Biochemist: The target is a DUF3253 domain-containing protein from Ruficoccus: MDEAKMRRVIFGVTRERGESGTACPSDAARKISPYKWRALMPQIIGAARRMAADGEIVMVQNGQPVDPATAKGAFRLRLPPGKF

The starting nanobody is: DVQLQESGGGLVQAGGSLRLSCAASGSINSFNLMGWWRQAPGKEREFVARILKGGSAKLADSVKGRFTISIDSAENTLALQMNRLKPEDTAVYYCFAMTSDVYWGQGTQVTVSS

Backbone model:
């Protein structure tokens, strides 16, 4: 799937949650394909990690920012400070 | 409550260097993500750099290769080393720190003259 489209949808669902809110990567997957979103999850999670490494989004676990290169397990997404 | 205070701004000639510091009222190592934004007169705020607790840094393309972001645990500060400064780097520079909440400093003016 197109990387630019994935990044745009990921950022969009995250922005909809506001400055202090979080989104799940599945929110982006469901927006792209409501009925087959589970099949998209590996690609969406990969794109979200790349966005976080580029500083375009913040990966969070337990409400705290985490390093996309080392964090393991499920994560949520949040806007970077100042990005609204 | 967290307080952030920037220092090190000022007037410098193009090609020169400045080092900004951001002091925190608590331990700087308690933050998971820290960084810098800047705002030039009449422009929207612009991302400059951020650093994660583990040391991973990302800089904006416009400053990559010229600026370096680091945490100085001994001084309890976040630093921004700015080299080869250009007039377009003129702005108020704000530090930020993030846990579950986001904290901002008051800003420090950097002016780069030709």
């Amino acid at each position: 799937m197109d990387e630019a489209k994935m990044r745009r949808v990921i950022f969009g669902v995250t922005r909809e949650r506001g400055e202090s809110g979080t989104a799940c990567p599945s929110d982006a997957a469901r927006k792209i394909s409501p009925y087959k979103w589970r099949a998209l999850m590996p690609q969406i999670i990969g794109a979200a990690r790349r966005m976080a490494a580029d500083g375009e989004i913040v990966m969070v676990q337990n409400g705290q920012p985490v390093d996309p290169a080392t964090a393991k397990g499920a994560f949520r997404l949040r806007l970077p400070p100042g990005k609204f | 409550d967290v307080q952030l205070q920037e220092s090190g701004g000022g007037l410098v000639q193009a090609g020169g260097s400045l080092r900004l510091s951001c002091a925190a009222s608590g331990s700087i190592n308690s933050f998971n993500l820290m960084g810098w934004w800047r705002q030039a007169p009449g422009k929207e705020r612009e991302f400059v750099a951020r650093i994660l607790k583990g040391g991973s840094a990302k800089l904006a393309d416009s400053v990559k290769g010229r600026f370096t972001i680091s945490i100085d645990s001994a001084e309890n500060t976040l630093a921004l080393q700015m080299n080869r400064l250009k007039p377009e780097d003129t702005a108020v520079y704000y530090c930020f720190a993030m846990t579950s909440d986001v904290y901002w400093g008051q800003g420090t003016q950097v002016t780069v003259s030709s």

Where do they meet?

Structural biologist: Mainly at the target's Gly63–Ala69 loop and its C-terminal stretch from Arg78 onward. Binder CDR1 lies against the loop's Pro65, while CDR3 and framework aromatics surround target Pro81. Numbering runs sequentially along each chain. All structures and outcomes here are computed, not measured.

Biochemist: What does S56N/T99N do?

Structural biologist: It is predicted to bind more tightly and becomes the current lead. In CDR2, Ser56 only grazes target Asp67, whereas the longer Asn hydrogen-bonds to it. CDR3 position 99 stays peripheral. The new bond is the likelier cause, though neither mutation is isolated.

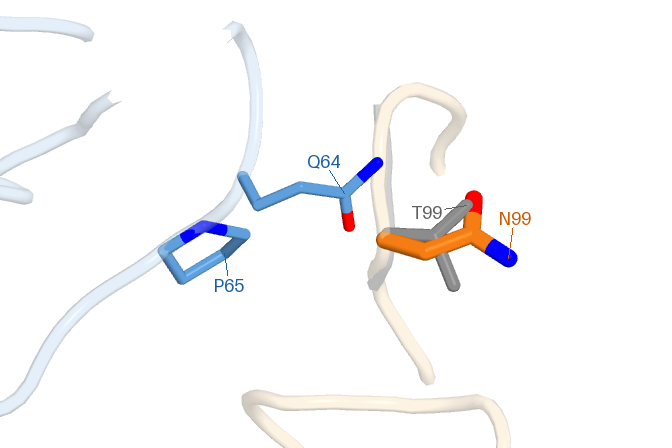
T99N near target Gln64 and Pro65, with the old side chain gray, the new one orange and the target blue. Throughout, dashed lines are the polar contacts of just the one model drawn; the description keeps to bonds found in a majority of the models.

Biochemist: And N32M/R50P/F96W, across all three CDRs?

Structural biologist: A large predicted loss, with no reliable pose. In the lead, Asn32 rests on target Pro65, Arg50 hydrogen-bonds to the backbone of target Ala52 and Ala53, and Phe96 meets target Pro81. Proline cannot donate those bonds, but any of the three could be responsible.

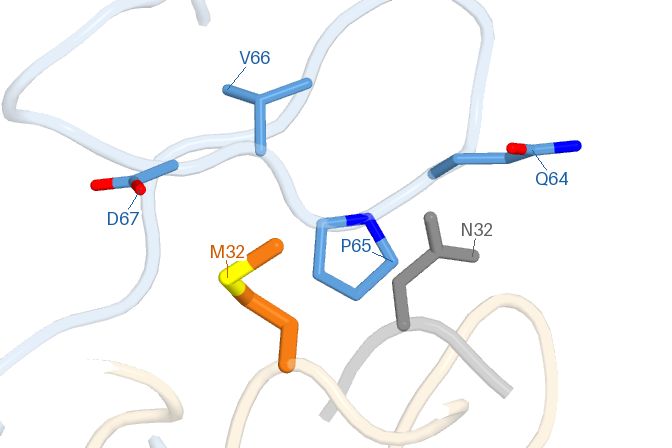
N32M beside target Gln64 through Asp67.

Biochemist: What about N32Q/L33F/S100T?

Structural biologist: By the model, it is far less likely to bind, and its placement is uncertain. The lead's Leu33, in CDR1, fits against target Val58 and Pro65, while Ser100 makes a backbone hydrogen bond to target Arg78. All three replacements are larger, so crowding is possible.

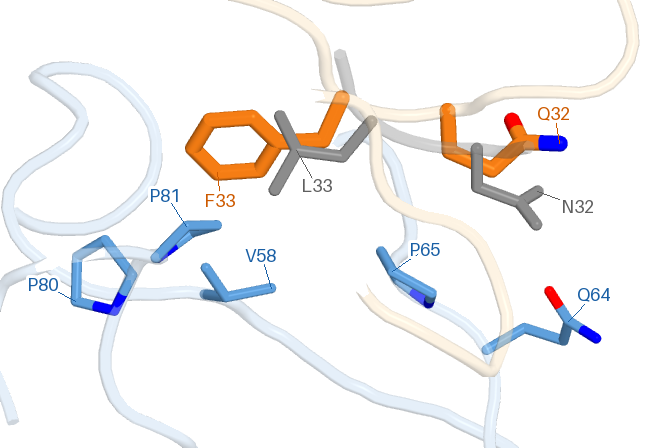
L33F and N32Q near target Val58, Gln64, Pro65 and Pro81.

Biochemist: And L33V alone?

Structural biologist: It is predicted to be severely damaging, leaving no convincing pose. Valine is still hydrophobic, but shorter and branched near the backbone, so it probably cannot reproduce leucine's fit against target Val58 and Pro65.

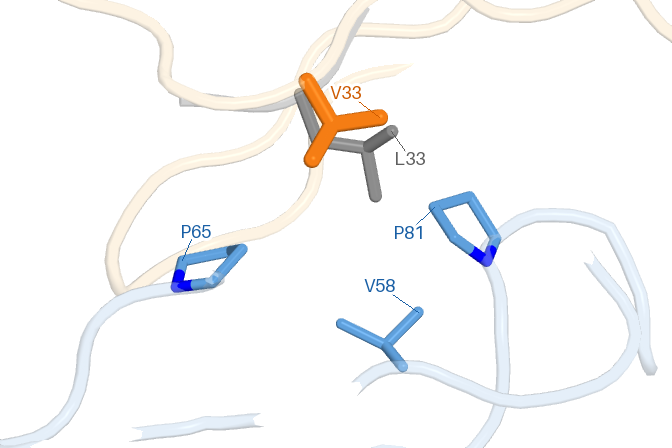
L33V with target Val58, Pro65 and Pro81.

Biochemist: How does L52F fare in CDR2?

Structural biologist: It is computed to be favorable and is carried forward. Leucine touches only target Asp67, while phenylalanine spans Val66, Asp67 and Pro68. A flat ring seems to suit this loop, even though binder Arg50 loses its bond to target Ala52.

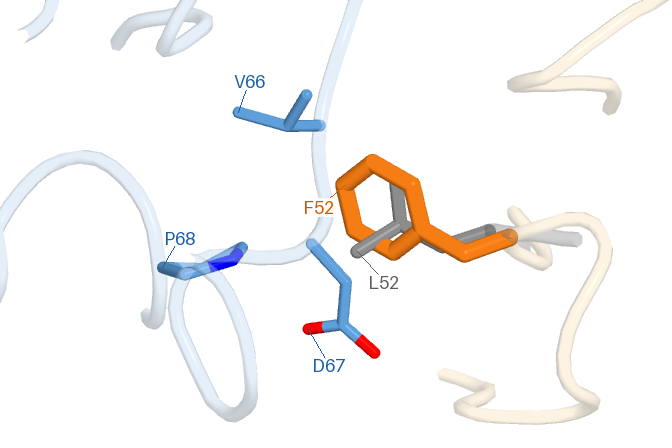
L52F beside target Val66, Asp67 and Pro68.

Biochemist: What happens with N32V/R50F?

Structural biologist: It is predicted to bind more weakly. Val32 still touches target Pro65 but cannot make asparagine's hydrogen bond to its backbone. Phe50 settles on target Asp54 and Gly55, where arginine only skimmed Ala52 and Ala53. Binder Lys58 gains a salt bridge to Asp54, apparently without compensating.

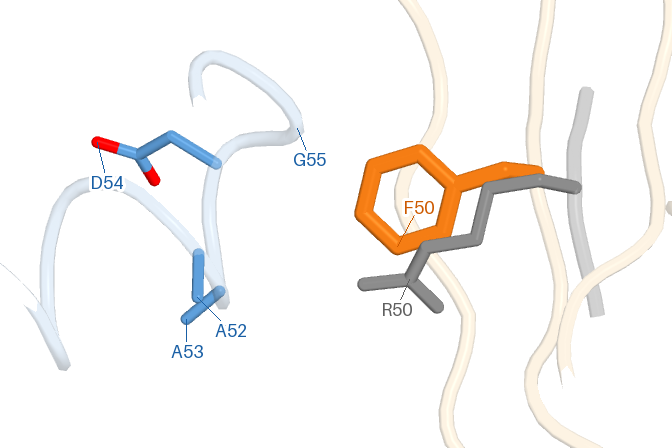
R50F near target Ala52 through Gly55.

Biochemist: And N99T/S100L/D101E, all in CDR3?

Structural biologist: A predicted gain, making this the current lead. Leu100 keeps serine's backbone bond to target Arg78 and adds packing against Val60 and Gly63. Glu101 and the restored Thr99 remain marginal, so leucine's hydrophobic reach is a plausible, though unisolated, explanation. In CDR1, Ser30 and Asn32 now engage target Gln64, and Leu33 reaches target Phe84.

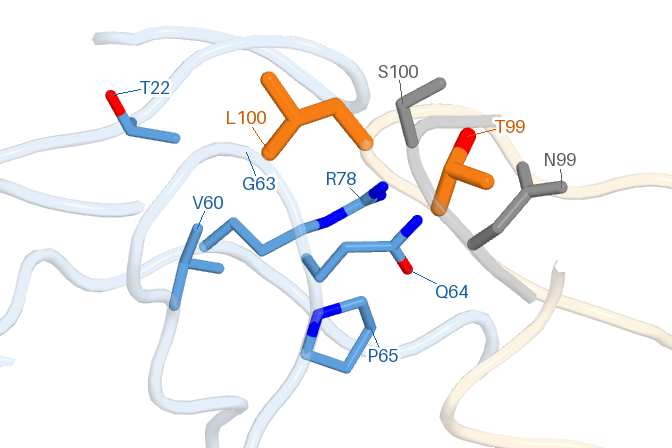
S100L and N99T near target Val60, Gly63, Gln64 and Arg78.

Biochemist: What does L33F/F52R/K58N give?

Structural biologist: It is computed to be highly unfavorable, with no dependable pose. It alters Leu33, removes the Phe52 ring from the target loop and shortens CDR2's Lys58, which hydrogen-bonds to the backbone of target Asp54 and Phe84. Their effects cannot be separated.

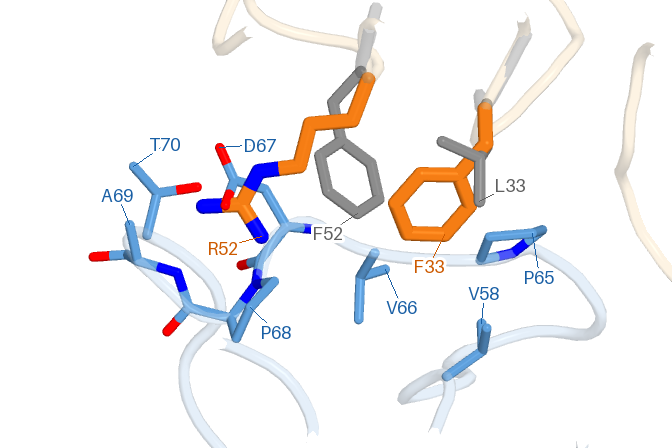
L33F and F52R laid onto the earlier design's pose, near target Val58 and Pro65 through Thr70.

Biochemist: How about S30N/R50Y?

Structural biologist: It is predicted to be tolerated, with little change, so the lead stays. Asn30 keeps serine's bond to target Gln64, which uses the binder's backbone. Tyr50 lies against target Phe84 as arginine does, suggesting that the charge is dispensable.

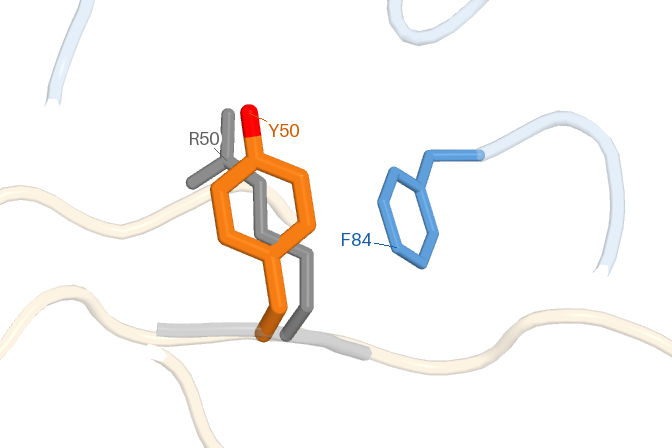
R50Y beside target Phe84.

Biochemist: Back in CDR3, what about F96S/T99K/V102I?

Structural biologist: The model expects much weaker binding. Phe96 touches both target Pro81 and Phe84, while serine keeps only Pro81. Lys99 adds contact with target Gln64 and Ile102 with Arg78, but binder Asn32 loses its bond to target Pro65. Removing the ring may leave a hydrophobic gap.

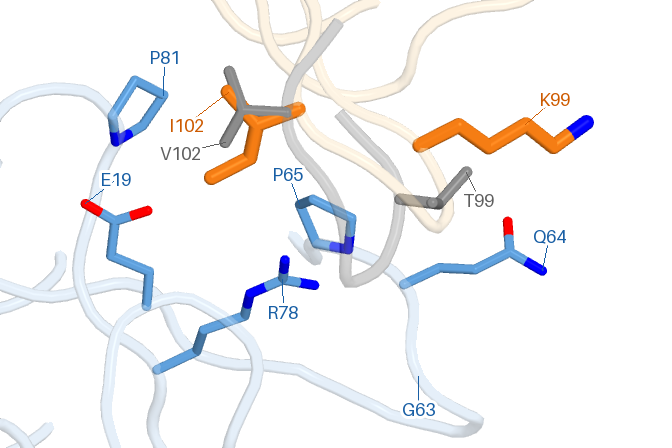
V102I and T99K near target Gln64, Pro65, Arg78 and Pro81.

Biochemist: And L33I/F96L/L100I?

Structural biologist: This brings a large predicted loss. Ile33 and Leu96 both lose target Phe84, and Ile100 loses target Val60. All remain hydrophobic, so shape appears to matter as well.

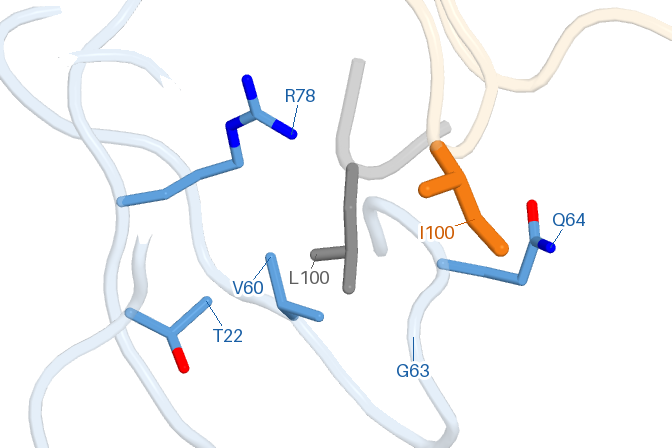
L100I near target Val60, Gly63 and Arg78.

Biochemist: What comes of F52I/T99P/L100F?

Structural biologist: It is predicted to be very damaging, and no trustworthy pose emerges. It replaces the ring over target Val66 through Pro68 and the leucine against target Val60. Proline may also distort CDR3.

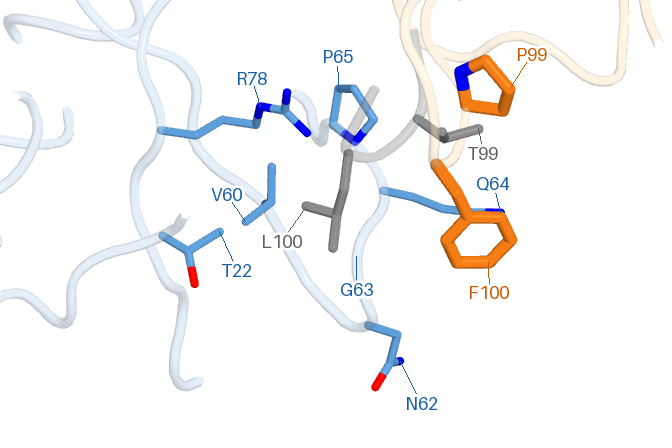
L100F and T99P near target Val60, Gly63, Gln64 and Arg78.

Biochemist: And L33F/R50L?

Structural biologist: This variant is much less likely to bind, by the model. Phe33 touches target Val58, Pro65 and Pro81 but gives up Phe84. Leu50 loses Phe84 too and finds no stable partner. Binder CDR1 also lets go of target Gln64, perhaps because the larger ring shifts the fit.

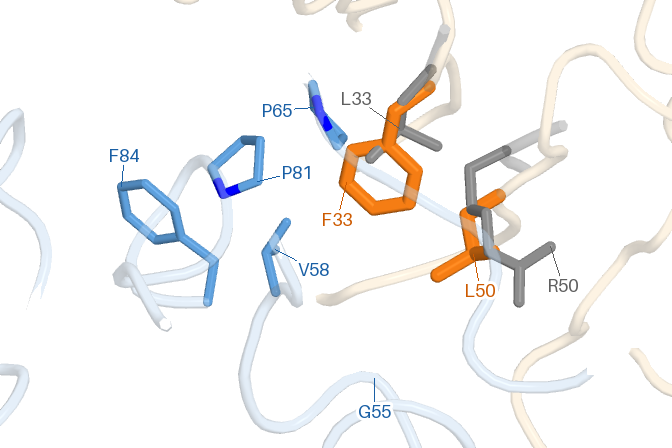
L33F and R50L among target Val58, Pro65, Pro81 and Phe84.

Biochemist: What about F52K/T99L/V102A?

Structural biologist: The computed effect is strongly unfavorable, and the pose is unresolved. Lysine might complement target Asp67 but lacks phenylalanine's flat face, and alanine shortens a side chain that meets target Pro81. No single mutation can be blamed.

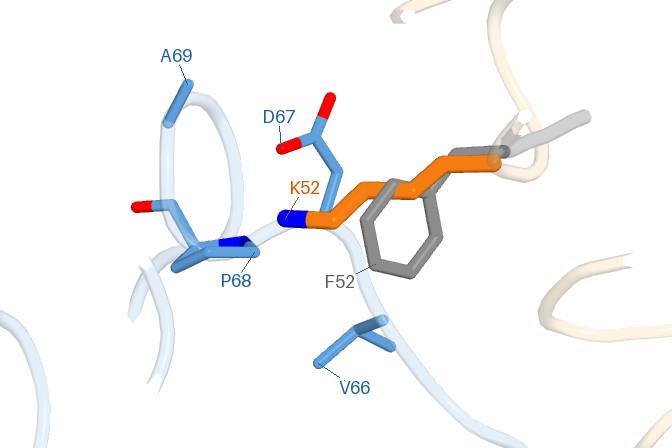
F52K laid onto the earlier design's pose, beside target Val66 through Ala69.

Biochemist: How does T99F/L100F do?

Structural biologist: It is predicted to bind more weakly. Both rings lie against target Gln64, but position 100 loses Val60 and its backbone bond to Arg78. The added bulk may push CDR3 out of place.

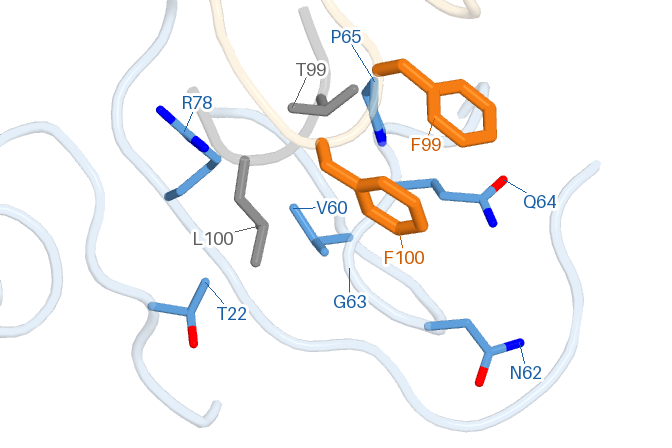
L100F and T99F near target Val60, Gly63, Gln64 and Arg78.

Biochemist: And F52M by itself?

Structural biologist: It is predicted to be severely damaging. Methionine touches target Pro65, Val66 and Asp67 but misses Pro68, and CDR1 loses contacts with target Gln64 and Phe84. Like leucine, it seems a poor substitute for a rigid ring.

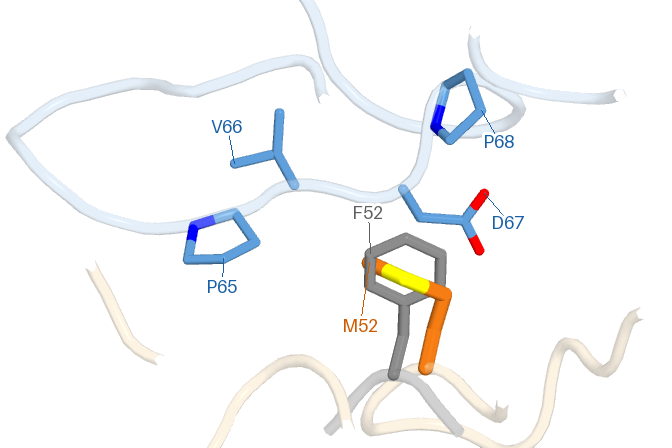
F52M beside target Pro65 through Pro68.

Biochemist: What does N56R/T99V/E101W do?

Structural biologist: Binding is expected to be far weaker, with no credible pose. Arginine replaces the asparagine bonded to target Asp67, although it could in principle pair with that acid. Positions 99 and 101 hardly touch the target in the lead, so the contacts leave the cause unclear.

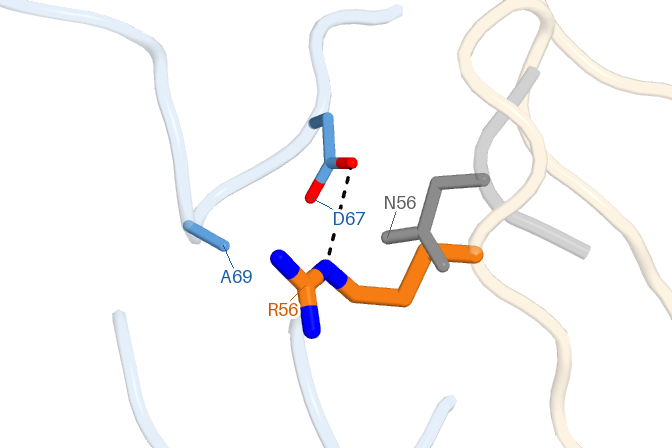
N56R near target Asp67 and Ala69.

Biochemist: Which design comes out best overall?

Structural biologist: The one carrying L52F/S56N/S100L/D101E. It is predicted to bind far more tightly than the start, with a confidently modelled interface: DVQLQESGGGLVQAGGSLRLSCAASGSINSFNLMGWWRQAPGKEREFVARIFKGGNAKLADSVKGRFTISIDSAENTLALQMNRLKPEDTAVYYCFAMTLEVYWGQGTQVTVSS

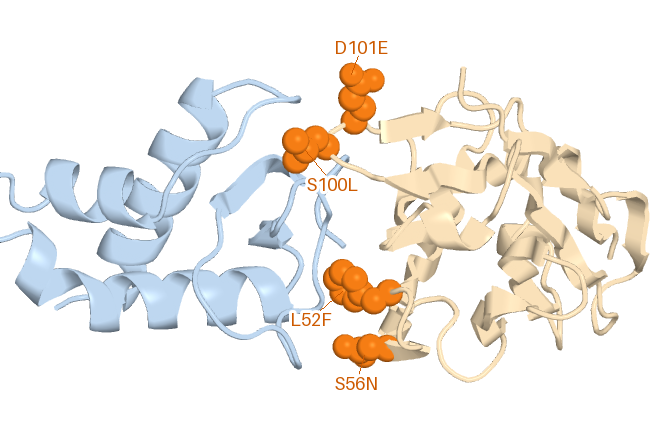
The final complex, target pale blue and binder pale orange, with side chains that differ from the start as orange spheres.

Biochemist: So what does this target want from a binder?

Structural biologist: The predictions favor closely fitted hydrophobic side chains with a few hydrogen bonds around them. Single mutations give the clearest evidence: an aromatic ring at binder position 52 over target Val66 through Pro68, and leucine at 33 against target Pro65 and Phe84.

Combined mutations support Leu100 against target Val60, Phe96 against target Pro81 and Phe84, and asparagines at 32 and 56 bonding to target Pro65 and Asp67. Binder Trp37, Val102 and Trp104 also enclose Pro81, while Met98 meets target Val58, Pro65 and Arg78. There appears to be room for Asn30 and Tyr50.

The predictions argue against valine at 33 and methionine at 52 and, less directly, against other shapes at 33, smaller residues at 96, and isoleucine or phenylalanine at 100.